Biochemist: The target is a glutaredoxin domain-containing protein from Flavobacteriales: MKIKIYGADWCIDCLNLKNYLESKNIRYEYIIITNNKEASDFVQEINNGKKIIPTIDIEGKVYANPNINELNKILKLN

The starting nanobody, numbered sequentially along its chain, is: QVQLVESGGGSVQAGGSLRLSCAASGRTSSIFLMAWFRQAPGKERENVAVIFKSGRVTYYAESVKGRFTISRDNAKNTVYLQMNSLKPEDTAVYYCAARTERGPGYNEPEDYDYWGQGTQVTVSS

Co-folded model of the target and the binder:
Amino acid sequence: MKIKIYGADWCIDCLNLKNYLESKNIRYEYIIITNNKEASDFVQEINNGKKIIPTIDIEGKVYANPNINELNKILKLN
Amino acid sequence: QVQLVESGGGSVQAGGSLRLSCAASGRTSSIFLMAWFRQAPGKERENVAVIFKSGRVTYYAESVKGRFTISRDNAKNTVYLQMNSLKPEDTAVYYCAARTERGPGYNEPEDYDYWGQGTQVTVSS
């Protein structure tokens, strides 16, 4: 399963998302958008012009700052 | 509401190049995503490349990264697929697709609302 998280080092919601996935032994790629124009452009394009982080790409489905219930459904946990 | 017409398919030897075009007409201002898919005989239709409305954001399937380039000409409402270093396994019918409704997906056939007729690409050894 290919998972990418677009985020920043200062982002509390991003840290919580990383910690949750790690607690479930789920691997992911973490992409910092702060100084990465390509990643920042992607996040803005997906989110209708807004830099919403964390933004998570799960095998070509993109979700803006999902809560835990949404994330569990998307990842089919439980 | 949106019509897509592909062109530029053909036969080439391995290592060669082709450029596909997809001309969009109708309510083209409503298009959020455009993409190329391909389908080889006996296989499922698979995503090749995606270009977003801005033209600045693209996605490529791993099997074509570095060899294929998707681009668009907004003045002509046309999307291109430049295919370089072609391999026999690239042989397929190539389809242009467009999406007008927003949603989370970008790389599956069900993510797209409109489809072209397809253009054959044949790569011989």

Structural biologist: Every structure and outcome here comes from computational prediction rather than measurement.

Biochemist: What does F52W do in the nanobody's CDR2?

Structural biologist: F52 rests against E45 and I46 on a target helix. The variant is a better predicted binder and becomes the running best. Tryptophan keeps those neighbours and also reaches target F42, so its larger ring probably covers more of this partly hydrophobic surface.

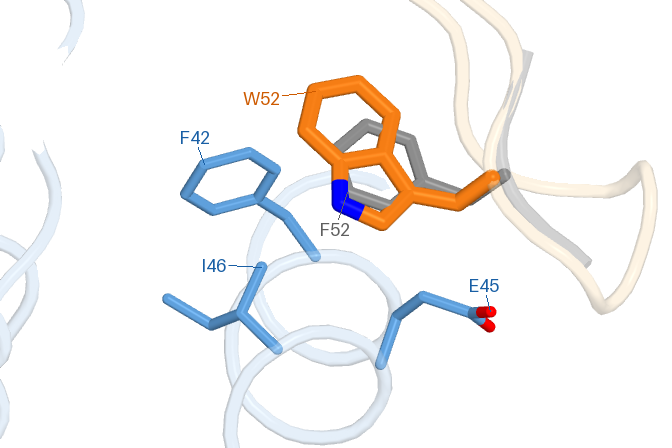
F52W beside target F42, E45 and I46, with the old side chain gray, the new one orange and target residues blue. Here and below, any dashes link polar atoms that lie close in one sampled model; the description keeps to bonds found in a majority of the models.

Biochemist: And N107L, in CDR3?

Structural biologist: N107 only grazes E59 and G60 in a target loop. The swap is predicted to be advantageous and is carried forward. Leucine settles against G60, where the absence of a side chain may leave room for a nonpolar group to lie close to the backbone.

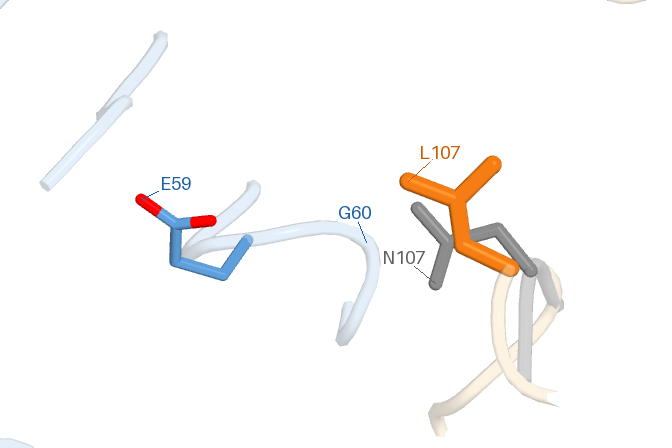
N107L with target E59 and G60.

Biochemist: What about P104L and Y106R together, also in CDR3?

Structural biologist: P104 lies against target K61, V62 and Y63, with a backbone hydrogen bond to V62. Y106 hydrogen-bonds to target D57, contacts G60 and V62, and pairs its backbone with G60. The pair is predicted to be severely damaging, and no reliable binding arrangement emerges. This round cannot separate the swaps' effects.

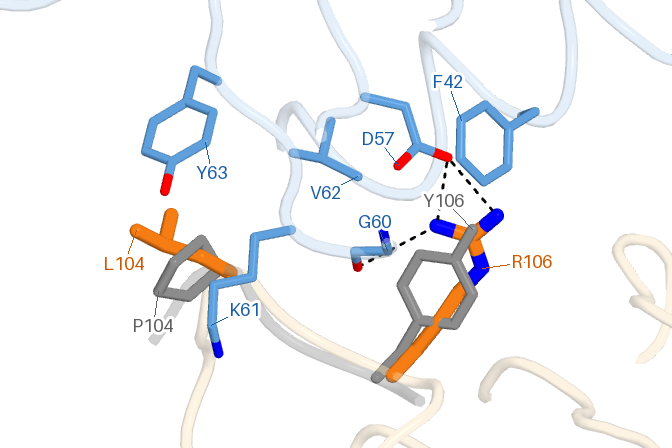
P104L and Y106R with target F42, D57, G60, K61, V62 and Y63.

Biochemist: Suppose we reverse the first swap with W52F?

Structural biologist: W52 covers target F42, E45 and I46. The reversal gives a poorer predicted binder, so tryptophan stays. Phenylalanine touches the same residues this time, suggesting that the extent of coverage matters more than simply reaching F42.

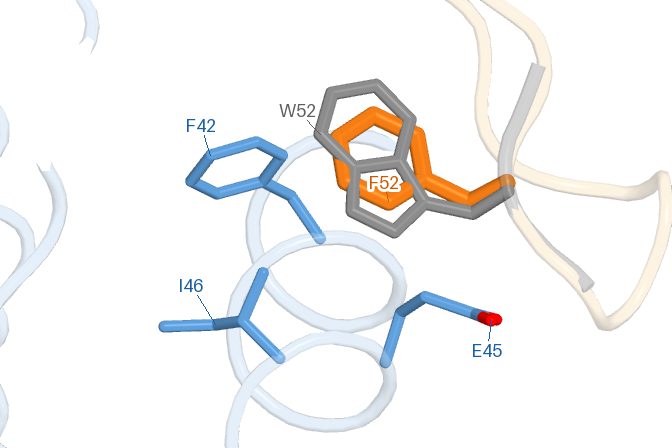
W52F with target F42, E45 and I46.

Biochemist: How does R102K fare in CDR3?

Structural biologist: R102 has no consistent target contact in the running best. The swap is predicted to be tolerated, with essentially no change, and is not kept. Lysine finds no lasting partner either and preserves the charge, which may explain the indifference.

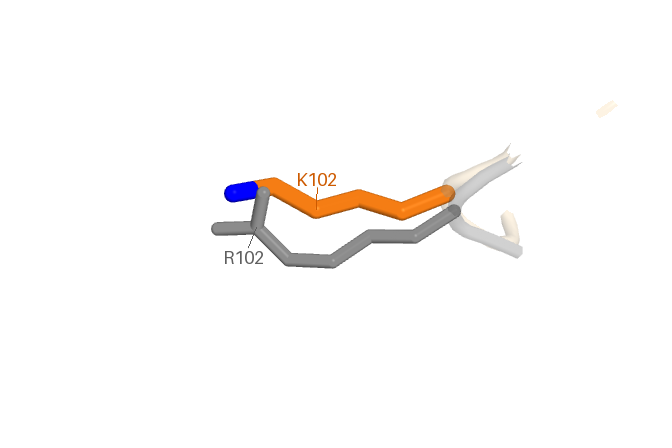
Close-up of R102K, with no target residue near enough to draw.

Biochemist: What happens with Y106R alone?

Structural biologist: Y106 bonds to target D57 and G60 and leans on V62. The variant is a far poorer predicted binder and cannot be placed with confidence. Arginine could in principle pair with aspartate, but apparently cannot replace the tyrosine's fit. This swap could account for the earlier double's result, leaving P104L's effect unknown.

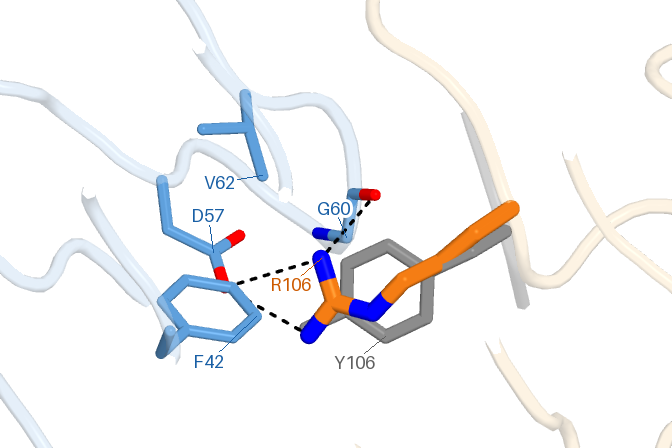
Y106R with target F42, D57, G60 and V62.

Biochemist: And L107A?

Structural biologist: L107 sits against target G60. Shortening it is predicted to be damaging. Alanine hardly reaches G60, and the nanobody's P104 loses its packing against target V62, so leucine may also help seat the surrounding loop.

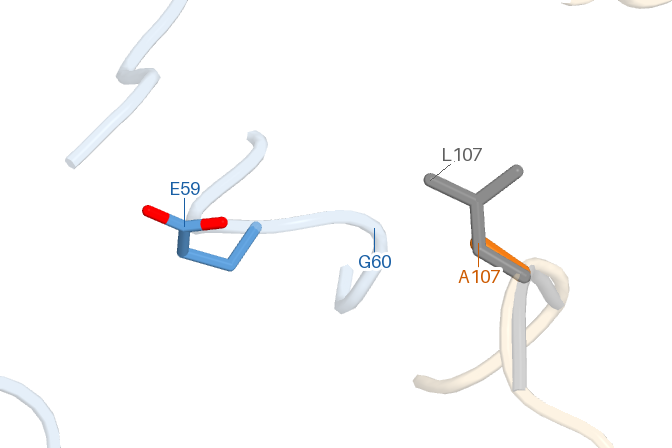
L107A with target E59 and G60.

Biochemist: Back in CDR2, what does S54R do?

Structural biologist: S54 hydrogen-bonds to target E45 through both backbone and side chain. Arginine makes a poorer predicted binder. It merely rests on E45, forming no salt bridge, and the neighbouring nanobody K53 loses its backbone bond to E45 too. A small hydrogen-bonding residue seems to suit this glutamate better than a long, oppositely charged one.

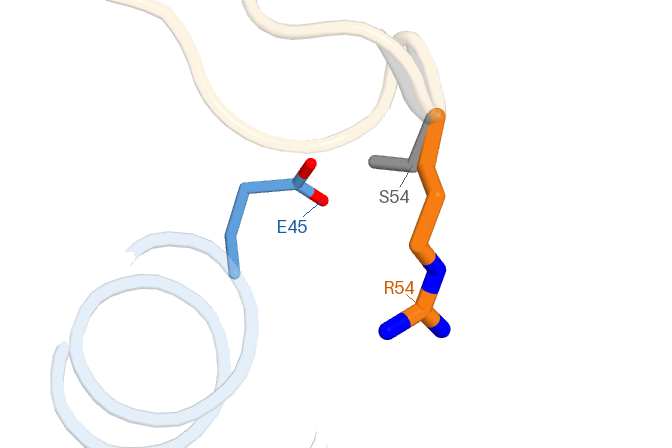
S54R with target E45.

Biochemist: What about Y106F?

Structural biologist: Y106 offers its hydroxyl to target D57 while contacting G60 and V62. Removing that hydroxyl is predicted to be highly damaging. Phenylalanine retains the packing on G60 and V62 and the backbone bond to G60, but loses D57. That points to the hydrogen bond with this aspartate as a major contribution.

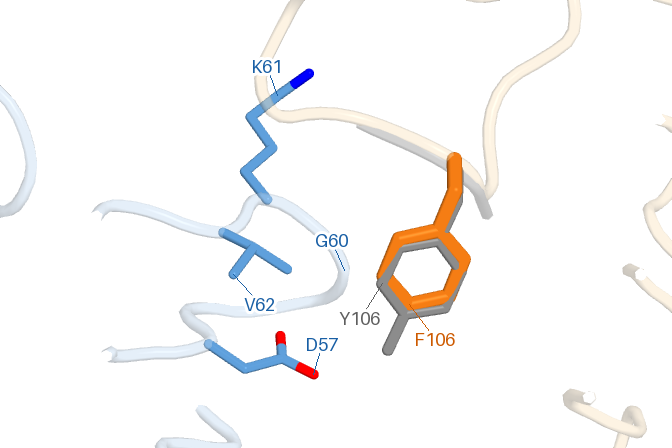
Y106F with target D57, G60, K61 and V62.

Biochemist: And Y106N combined with L107I?

Structural biologist: Y106 engages target D57, G60 and V62, while L107 touches G60. The result is a much poorer predicted binder, with no dependable placement. Losing the tyrosine is a plausible cause, but neither swap is isolated, so isoleucine cannot be judged.

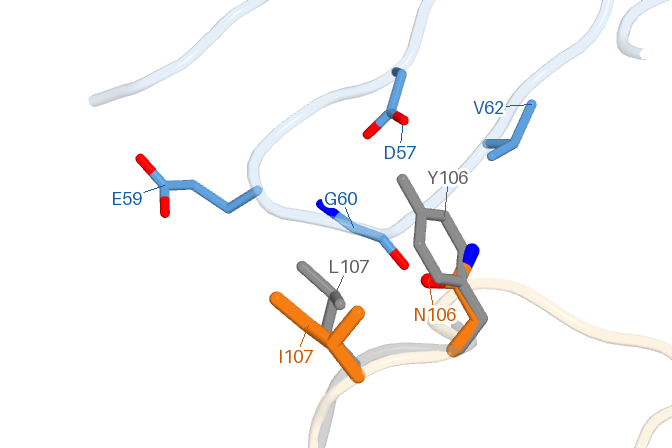
Y106N and L107I, laid onto the earlier design's pose, with target D57, E59, G60 and V62.

Biochemist: How about Y106M?

Structural biologist: Here Y106 again spans target D57, G60 and V62. Methionine is predicted to be very damaging, and the complex is left uncertain. It is hydrophobic but has neither ring nor hydroxyl, so nonpolar bulk alone appears insufficient.

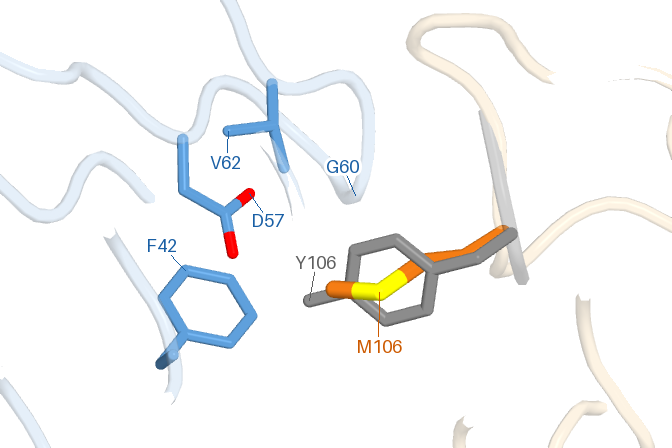
Y106M with target F42, D57, G60 and V62.

Biochemist: What does L107Y do?

Structural biologist: It replaces the leucine lying on target G60, and yields a far poorer predicted binder. The nanobody shifts, with Y107 against target K61 and Y63 and hydrogen-bonded to the V62 backbone. Nanobody F32 gains target I46 and N48, and W52 bonds to the I46 backbone. However, W52 leaves target F42, and nanobody R56 loses its salt bridge to target D41. The ring may be too large for the original arrangement.

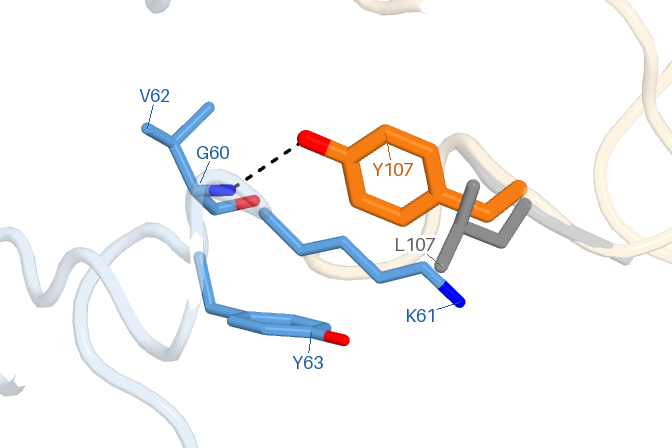
L107Y with target G60, K61, V62 and Y63, the old binder laid onto the new pose.

Biochemist: What about R99Q together with R102K, both in CDR3?

Structural biologist: Neither arginine holds a steady contact with the target. The pair is predicted to be advantageous and becomes the running best. K102 now hydrogen-bonds to target N48 and the I46 backbone, while Q99 makes no regular contact and nanobody P104 loses its packing on target V62. Since R102K alone was neutral, Q99 may help indirectly, perhaps by reshaping the loop, but we have no variant with R99Q alone.

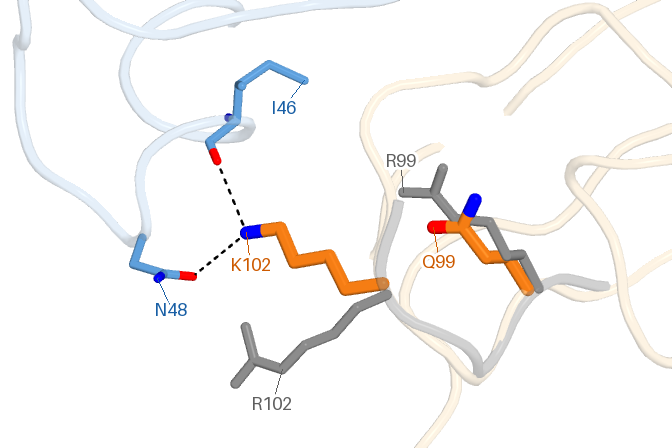
R99Q and R102K with target I46 and N48.

Biochemist: From there, what does L107Q do?

Structural biologist: L107 still rests on target G60. The glutamine version is a poorer predicted binder. It also touches G60, so the contacts do not explain the difference, though a polar amide may suit this spot less well.

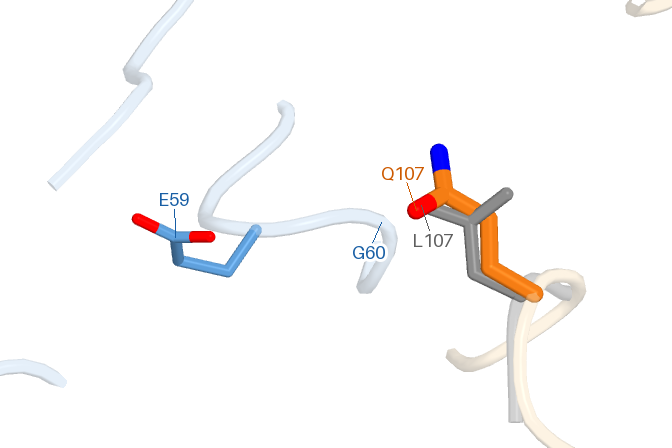
L107Q with target E59 and G60.

Biochemist: And W52F with Y106F?

Structural biologist: W52 covers target F42, E45 and I46, and Y106 engages D57, G60 and V62. Together the swaps are predicted to be strongly damaging. F52 keeps the same neighbours, while F106 holds G60 and V62 and adds target F42, but loses D57. Each swap was unfavorable alone earlier, and the added contact apparently does not compensate.

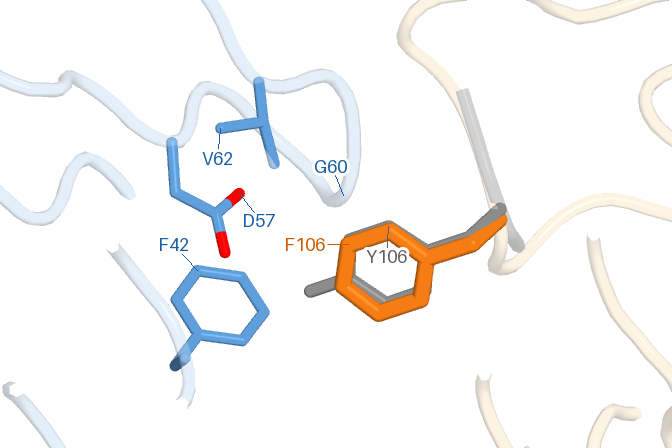
Y106F with target F42, D57, G60 and V62.

Biochemist: What happens with R56F in CDR2 plus L107F?

Structural biologist: R56 now sits near target K37, another positive charge, and L107 lies on G60. This is a much poorer predicted binder, without a trustworthy docking position. Removing a possible repulsion might help, and a ring at 107 might hurt as tyrosine did, but the effects cannot be disentangled.

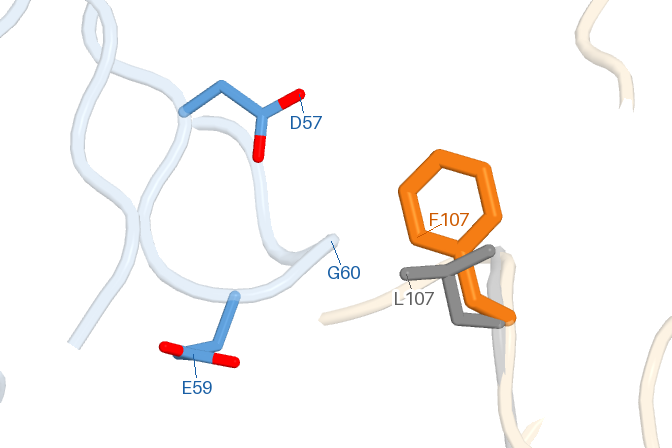
L107F, laid onto the earlier design's pose, with target D57, E59 and G60.

Biochemist: How does W52H fare?

Structural biologist: W52 lies across target F42, E45 and I46. Histidine is predicted to be severely damaging, leaving the nanobody's position unresolved. Its smaller, more polar ring probably covers the hydrophobic part of the helix poorly.

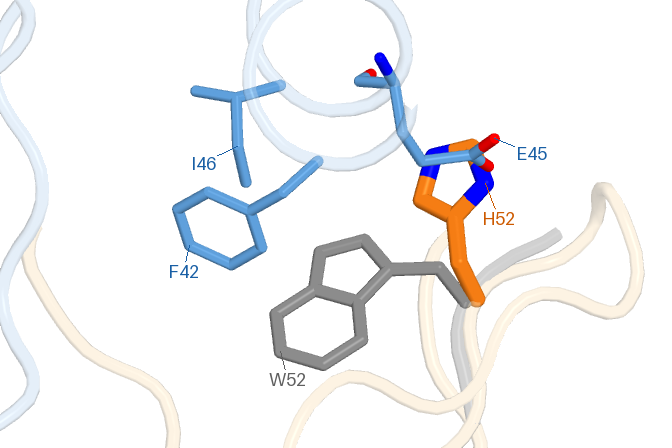
W52H, laid onto the earlier design's pose, with target F42, E45 and I46.

Biochemist: What about L107Y in the current running best?

Structural biologist: The leucine's partner remains target G60. Again the variant is a far poorer predicted binder, and again the nanobody moves. Y107 lies along target K61, V62 and Y63 and bonds to the V62 backbone. Nanobody F32, W52 and Y59 pick up target N48, V62 and K61, respectively, but W52 leaves target F42 and nanobody V57 leaves D41. The new contacts seem a bad trade for the original hold on the helix.

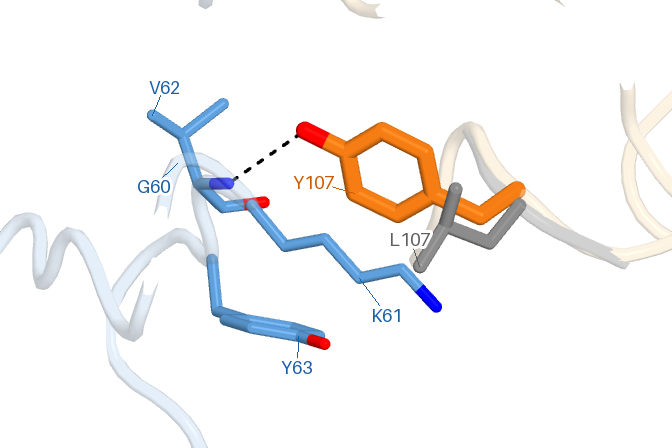
L107Y with target G60, K61, V62 and Y63, the old binder laid onto the new pose.

Biochemist: And W52I?

Structural biologist: W52 supplies a broad, flat face to target F42, E45 and I46. Isoleucine is predicted to be highly damaging, and no convincing complex results. Being hydrophobic is apparently not enough, and a short, branched side chain probably cannot span this patch.

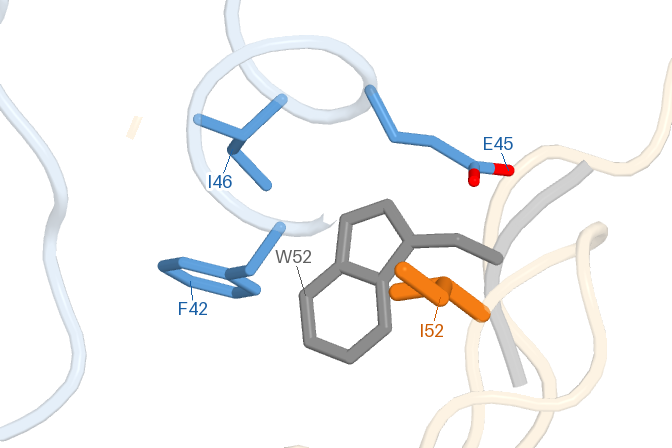
W52I with target F42, E45 and I46.

Biochemist: Which design comes out best overall?

Structural biologist: The one carrying F52W, R99Q, R102K and N107L. It is a far better predicted binder than the start, with a confidently modelled interface: QVQLVESGGGSVQAGGSLRLSCAASGRTSSIFLMAWFRQAPGKERENVAVIWKSGRVTYYAESVKGRFTISRDNAKNTVYLQMNSLKPEDTAVYYCAAQTEKGPGYLEPEDYDYWGQGTQVTVSS

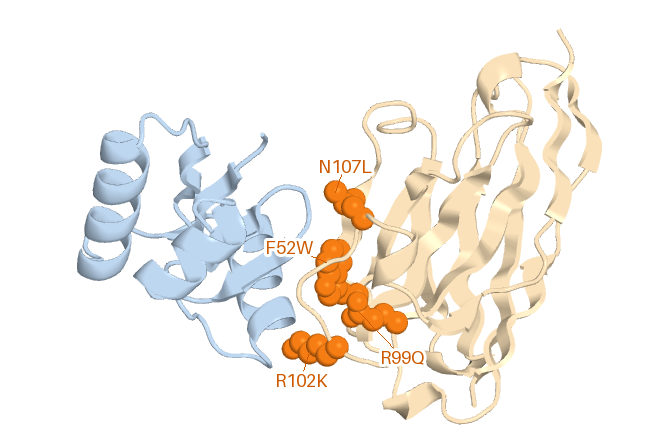
The final complex, with the target pale blue, the binder pale orange and side chains that differ from the start as orange spheres.

Biochemist: So what does this target want from a binder?

Structural biologist: On the target helix, the predictions favor a large aromatic residue, tryptophan, at nanobody position 52, covering F42, E45 and I46. A small hydrogen-bonding serine at 54 and the backbone of K53 hold target E45, with nanobody V57 packed alongside.

In CDR3 they favor tyrosine at 106, with its hydroxyl on target D57, and a medium-sized nonpolar leucine at 107 against target G60. Lysine at 102 reaches target I46 and N48 when accompanied by glutamine at 99. Nanobody P104 pairs its backbone with target V62, and nanobody D111 forms a salt bridge with target K61, although neither was varied on its own.

The predictions argue against smaller side chains at 52, arginine at 54, any of the tried replacements for Y106, and tiny, polar or bulky aromatic residues at 107.